The target was a putative nucleic acid-binding protein containing a PIN domain, from Halobacteria.

Target sequence: MQRALVDSNVLLGSRIEEDQHFPAGREIVRGIDTGDLPRVIVLEPVLKETLDLVLRKFSHHRATETLDALQHSRGFGIEIPTDTDFSDARRLFRQHEGLSLADATLVSYALRTNNEYLYSFDDDFDEPDGVTRLNAAVDPFVS

Starting nanobody, numbered sequentially along the chain: QVQLVESGGGLVQPGRSLRLSCAASGYPFIAGYTAWYRQAPGKQRELVASIDIFGFPDYADSVKGRFTISRDNGKNTVYLQMNSLKPEDTAVYYCNVGGYRYWGQGTQVTVSS

All structures and effects on binding were computed, and none was tested by experiment.

The first variant, G98P+G99R, was predicted to improve binding. In the binder's CDR3, Gly99 had only grazed the target's Asp33 and Thr34. Arg99 hydrogen-bonded to the target backbone at Ile32 and Asp33 and lay against Thr34 and Arg74, despite the like charge of nearby Arg39. Pro98 added a faint contact with Thr34. Arginine suits the exposed carbonyls at a helix end, and proline may have stiffened the loop, but their contributions were not separated. This variant became the working design.

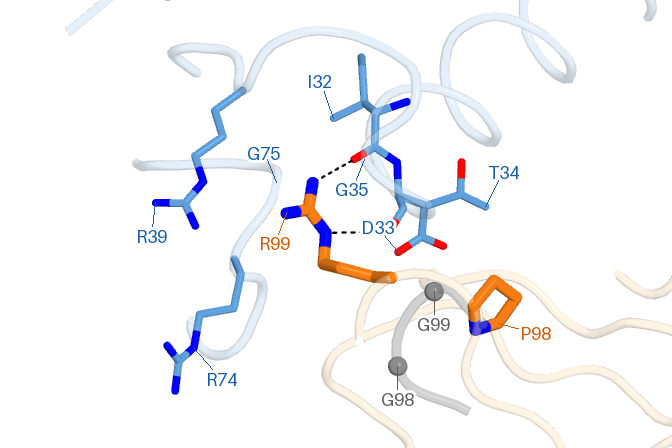
G98P+G99R near the target's Ile32, Asp33, Thr34 and Arg74, with old side chains gray, new ones orange and target residues blue. Here and below, any dashes link polar atoms that lie close in one sampled model; some don't hold up in repeat predictions, and the text doesn't count them.

When F54V+P98S was introduced, predicted binding declined sharply. Phe54, in the binder's CDR2, had nestled among the target's Leu11, Arg15, Val29, Thr66 and Leu70, whereas Pro98 made little contact. The variant could not be placed reliably on the target, leaving no new contacts to read. Valine may have been too small for that largely nonpolar pocket, though serine could also have loosened CDR3. Both mutations were dropped.

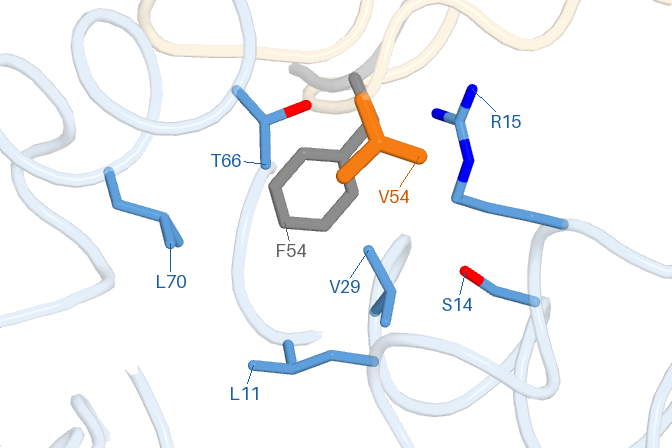
F54V among the target's Leu11, Arg15, Val29, Thr66 and Leu70.

Modeled binding after A31G+Y33A improved. Both mutations shrank CDR1 side chains. Ala31 had rested on the target's His72, while Gly31 only skimmed Ala69, His72, Ser73 and Arg74. The binder's Tyr33 had covered the target's Arg30, Asp33 and Thr34, while alanine kept only Asp33. Elsewhere, the binder's Pro98 settled more firmly against Thr34. Less bulk may have let the surfaces seat better, and the pair was carried forward.

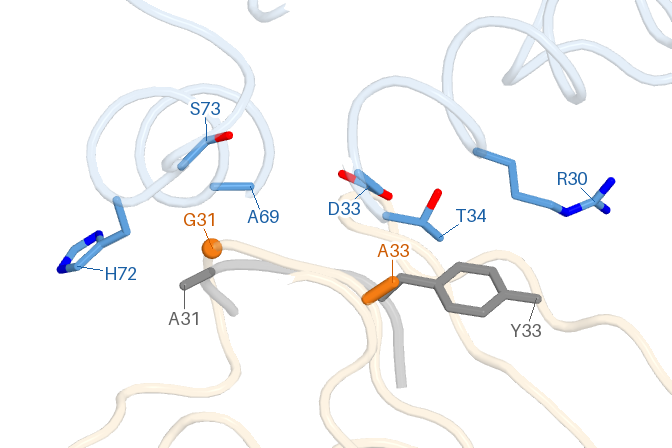
A31G+Y33A beside the target's Arg30, Asp33, Thr34 and His72.

The F54L change seemed to hurt predicted binding. Leucine retained much of the phenylalanine's pocket and reached the target's Phe76, but the binder shifted. New polar contacts formed with the target's Arg15 and Arg62, while the binder's Ile53 lost its backbone hydrogen bond to the target's Asp33. Being hydrophobic was apparently insufficient here without the ring's size and flat shape, so Phe54 stayed.

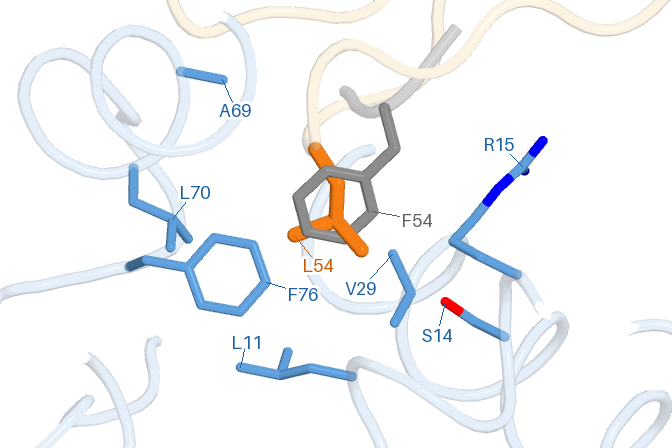
F54L near the target's Leu11, Arg15, Val29, Leu70 and Phe76.

With R99N, the binder was predicted to grip the target far worse. Asn99 hydrogen-bonded to the backbone of the target's Asp33 and still met Thr34, but lacked arginine's bond to Ile32 and its contact with Arg74. Removing the positive charge near the target's Arg39 evidently did not compensate, suggesting that arginine's reach mattered more than the repulsion. Arg99 was retained.

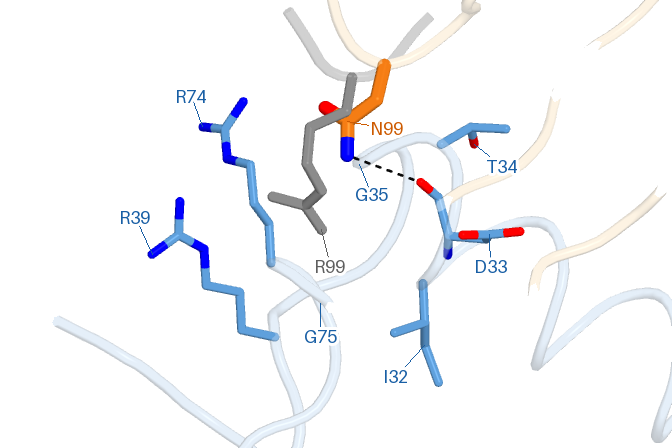
R99N beside the target's Ile32, Asp33, Thr34, Arg39 and Arg74.

Should F54Y be made, the prediction ran, recognition of the target would deteriorate. Tyr54 hydrogen-bonded to the backbone of the target's Leu11 and touched Ser14, but gave up the phenylalanine's contacts with Val29 and Leu70. The binder's Ile53 again lost its backbone bond to the target's Asp33. Accommodating the hydroxyl probably drew the ring away from its nonpolar partners, and the mutation was set aside.

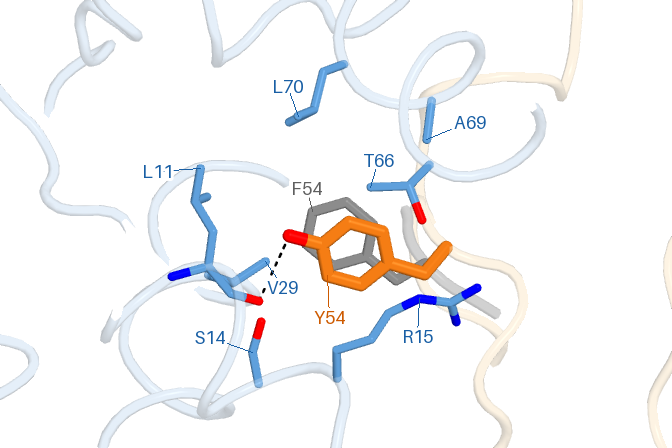
F54Y among the target's Leu11, Ser14, Arg15, Val29 and Leu70.

Model output for F56Y+R99N indicated impaired binding. In CDR2, Phe56 had leaned on the target's Arg15 and Arg26; tyrosine kept Arg26, met Phe22 and hydrogen-bonded to Glu17. Asn99 bonded to the target's Asp33 and Arg74 but again missed Ile32. The decline was milder than with R99N alone, so Tyr56 may have offset part of the cost, but neither mutation was kept.

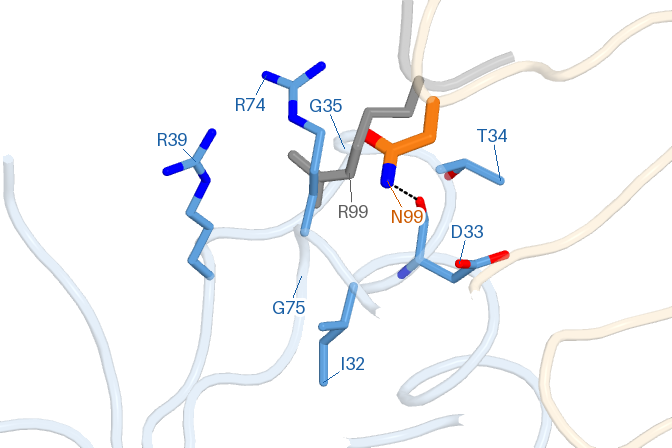
The R99N mutation of this pair, near the target's Ile32, Asp33 and Arg74.

When D52E+P98L was introduced, computed binding declined. Asp52, in the binder's CDR2, had formed a salt bridge with the target's Arg26. Glutamate carried the same charge yet only brushed Arg26 and Val29, a reminder that salt bridges also depend on geometry. Leu98 had a lighter hold on the target's Thr34 than proline, and the backbone bond from the binder's Ile53 disappeared. Either mutation could have been responsible, and both were discarded.

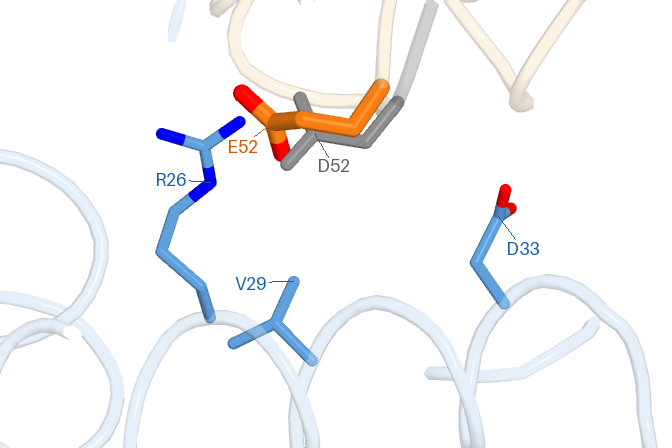
D52E near the target's Arg26, Val29 and Asp33.

Predicted binding after G31Y deteriorated greatly. Gly31 had sat close to the target's helix at Ala69 and His72 and the loop beyond it. Tyrosine pressed against His72, but the binder's neighboring Ile30 lost its own contact with that residue. The large ring probably crowded a close approach, although this exchange of contacts hardly explained so large a drop. Glycine remained.

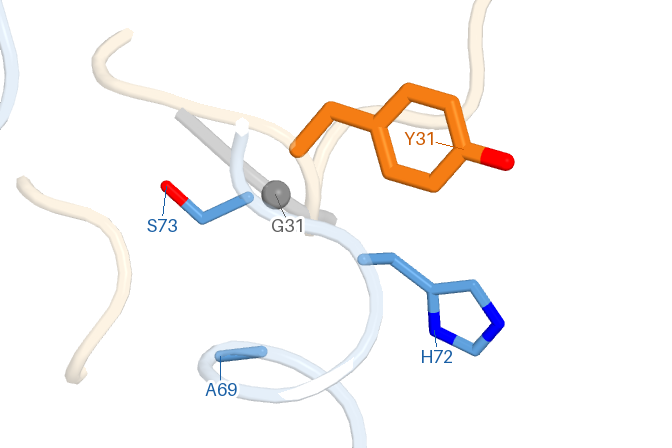
G31Y beside the target's Ala69, His72 and Ser73.

The Y100L change seemed to help in the model. At this CDR3 position, leucine lay against the target's Arg74 just as tyrosine had. The binder's Ile30 gained a contact with the target's Ala69, while several others were lost, including that of Phe56 with the target's Arg15. The contacts offered no clear explanation for the improvement, but Leu100 joined the working design.

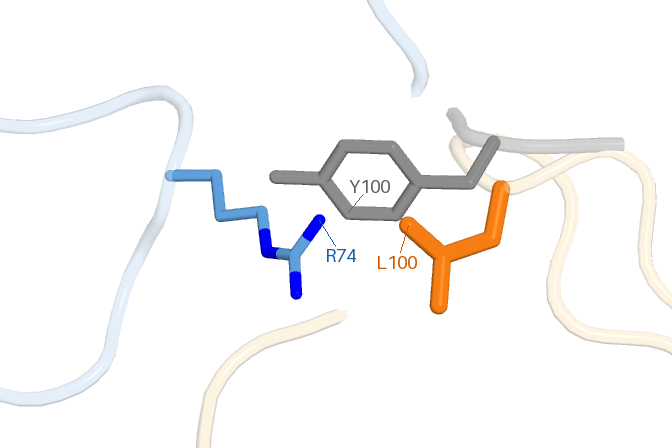
Y100L next to the target's Arg74.

With I53L, the binder was expected to grip the target better. Leucine preserved this CDR2 position's backbone hydrogen bond to the target's Asp33 and its contacts with Asp33, Ala69 and Phe76, although some contacts in CDR1 and CDR3 faded. Moving the side chain's branch farther from the backbone may have eased the fit, something the unchanged partners could not confirm. Leu53 was adopted.

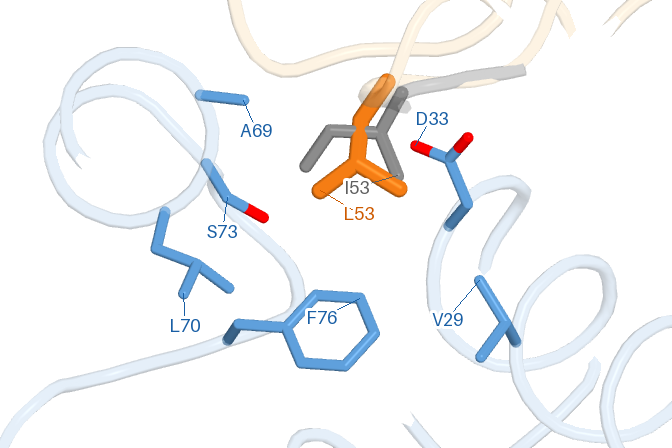
I53L among the target's Asp33, Ala69 and Phe76.

Should L53E+D58W be made, recognition of the target was forecast to deteriorate badly. Glu53 formed a salt bridge with the target's Arg30, but abandoned Ala69 and Phe76, lost the backbone bond and sat near the like-charged Asp33. The binder's Asp58 had paired with the target's Arg26 and Arg30, whereas tryptophan merely grazed Glu17. The binder shifted, and its Asp52 lost Arg26 too. Disturbing both a nonpolar patch and the charge pairing probably drove the decline, and the variant was dropped.

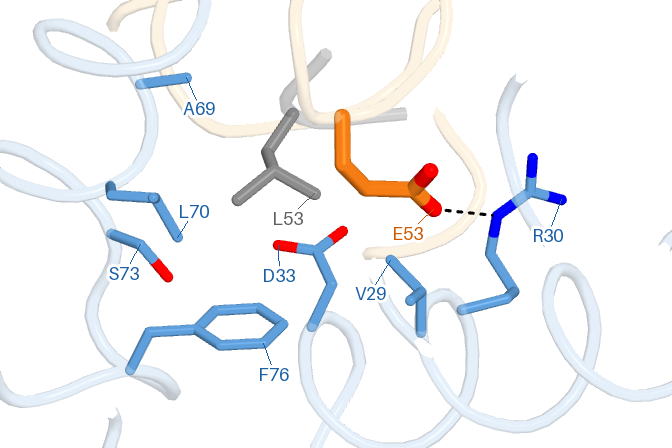
L53E near the target's Val29, Arg30, Asp33, Ala69 and Phe76.

Model output for L53D+R101F pointed to severely impaired binding. No dependable arrangement of the complex emerged. Leu53 had been well seated against the target's Asp33, Ala69 and Phe76, while Arg101, in CDR3, had scarcely reached the target's Asp36. An acid in that mostly nonpolar site, beside another acid, was the likelier culprit, but it was not tried alone. The working design stood.

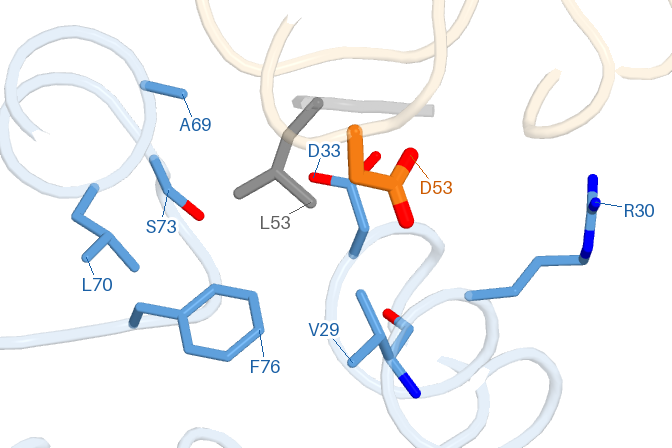
L53D beside the target's Asp33, Ala69 and Phe76.

When F56I was introduced, predicted binding held about steady. Phe56 had by then been touching the target's Glu17, Phe22 and Arg26, and isoleucine instead met Arg15 and Arg26. The binder's Asp58 lost its salt bridge to Arg26. This position apparently did not require a ring, but with no clear gain, Phe56 stayed.

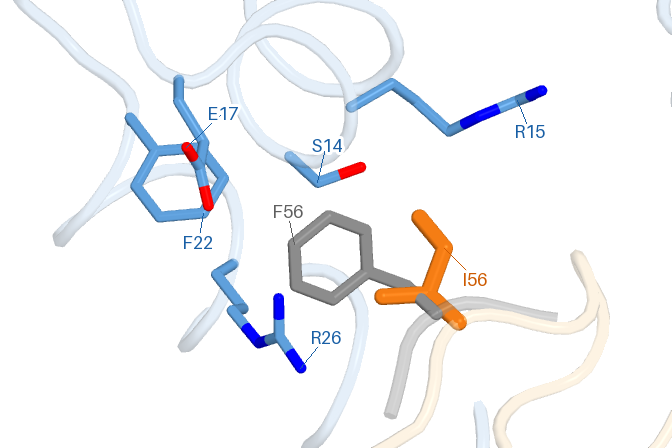
F56I near the target's Arg15, Glu17, Phe22 and Arg26.

Computed binding after I30V+F54Q deteriorated steeply. In CDR1, Val30 kept isoleucine's contacts with the target's Asp68 and His72 and added Ala69. Gln54 hydrogen-bonded to the target's Ser14 and the backbone of Leu11, but relinquished Val29, Thr66, Ala69 and Leu70. The mutations were not separated, though the result resembled F54Y, where a new hydrogen bond seemed a poor trade for nonpolar burial. Neither was carried forward.

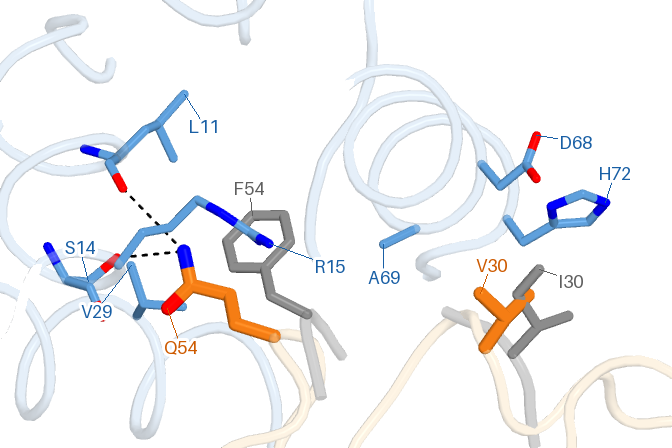
I30V+F54Q near the target's Leu11, Ser14, Val29, Asp68 and His72.

The L100F change seemed to help predicted binding. Leu100 had retained only a light touch on the target's Arg74, and phenylalanine restored a full contact. An aromatic face can lie favorably against arginine, although the original tyrosine had offered one too. Since both leucine and phenylalanine were improvements, a purely nonpolar side chain may have suited this spot best. Phe100 entered the working design.

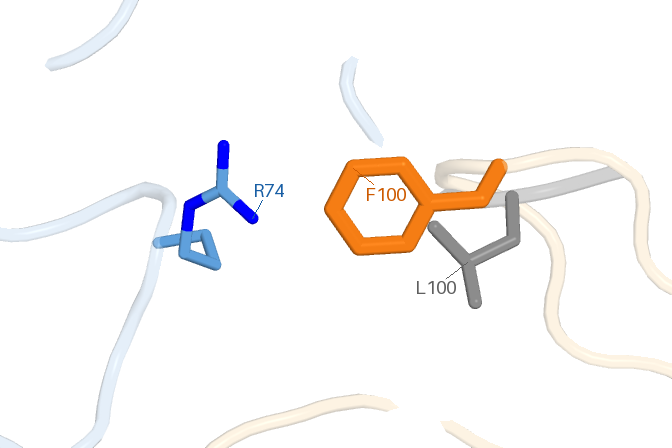
L100F next to the target's Arg74.

With L53F, the binder was predicted to grip the target much worse. Phenylalanine kept leucine's backbone bond and its partners, and added the target's Val29, Leu70 and Ser73. The wider contact did not account for the decline, unless it reflected a ring squeezed into a space better sized for leucine. Leu53 was retained.

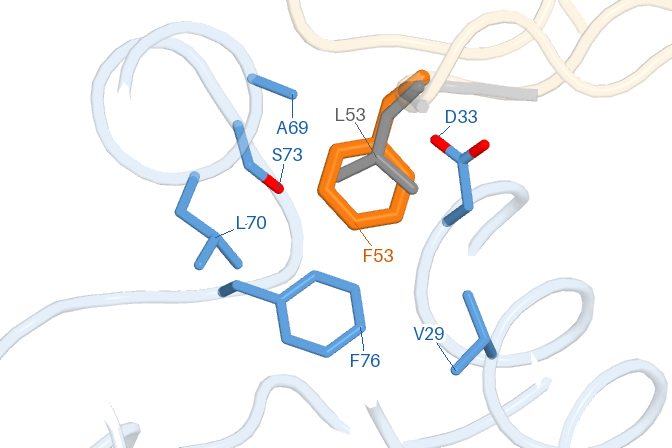
L53F among the target's Val29, Asp33, Ala69, Leu70, Ser73 and Phe76.

The best design overall therefore carried A31G+Y33A+I53L+G98P+G99R+Y100F. It was predicted to bind far better than the starting nanobody, and its interface was modeled with confidence.

Final sequence: QVQLVESGGGLVQPGRSLRLSCAASGYPFIGGATAWYRQAPGKQRELVASIDLFGFPDYADSVKGRFTISRDNGKNTVYLQMNSLKPEDTAVYYCNVPRFRYWGQGTQVTVSS

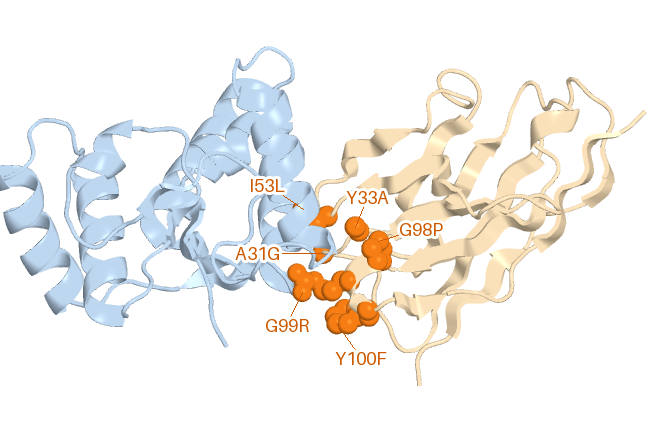
The final complex, with the target pale blue, the binder pale orange and side chains that differ from the start shown as orange spheres.

For this target, the predictions favored a closely fitted nonpolar pair in the binder's CDR2. Position 54 did best as phenylalanine, set among the target's Arg15, Val29, Thr66, Ala69 and Leu70. Position 53 did best as leucine, against Ala69 and Phe76, with its backbone bonded to the target's Asp33. Beside them, the binder's Asp52 paired with the target's Arg26, and Asp58 with Arg26 and Arg30, while position 56 tolerated either phenylalanine or isoleucine.

In CDR3, the models favored a long hydrogen-bond donor, Arg99, reaching the target backbone at Ile32 and Asp33, flanked by Pro98 against the target's Thr34 and Phe100 against its Arg74. In CDR1, they favored small residues at 31 and 33, with Ile30 resting on the target's His72.

The predictions argued against rings at binder positions 31 and 53, smaller or more polar residues at 54, and asparagine at 99. Acids at 53 and replacement of Asp52 or Asp58 also looked unfavorable, though these were tried only alongside other mutations. Added contacts or hydrogen bonds were generally a poor bargain in the models when they disturbed the fit at positions 53 and 54.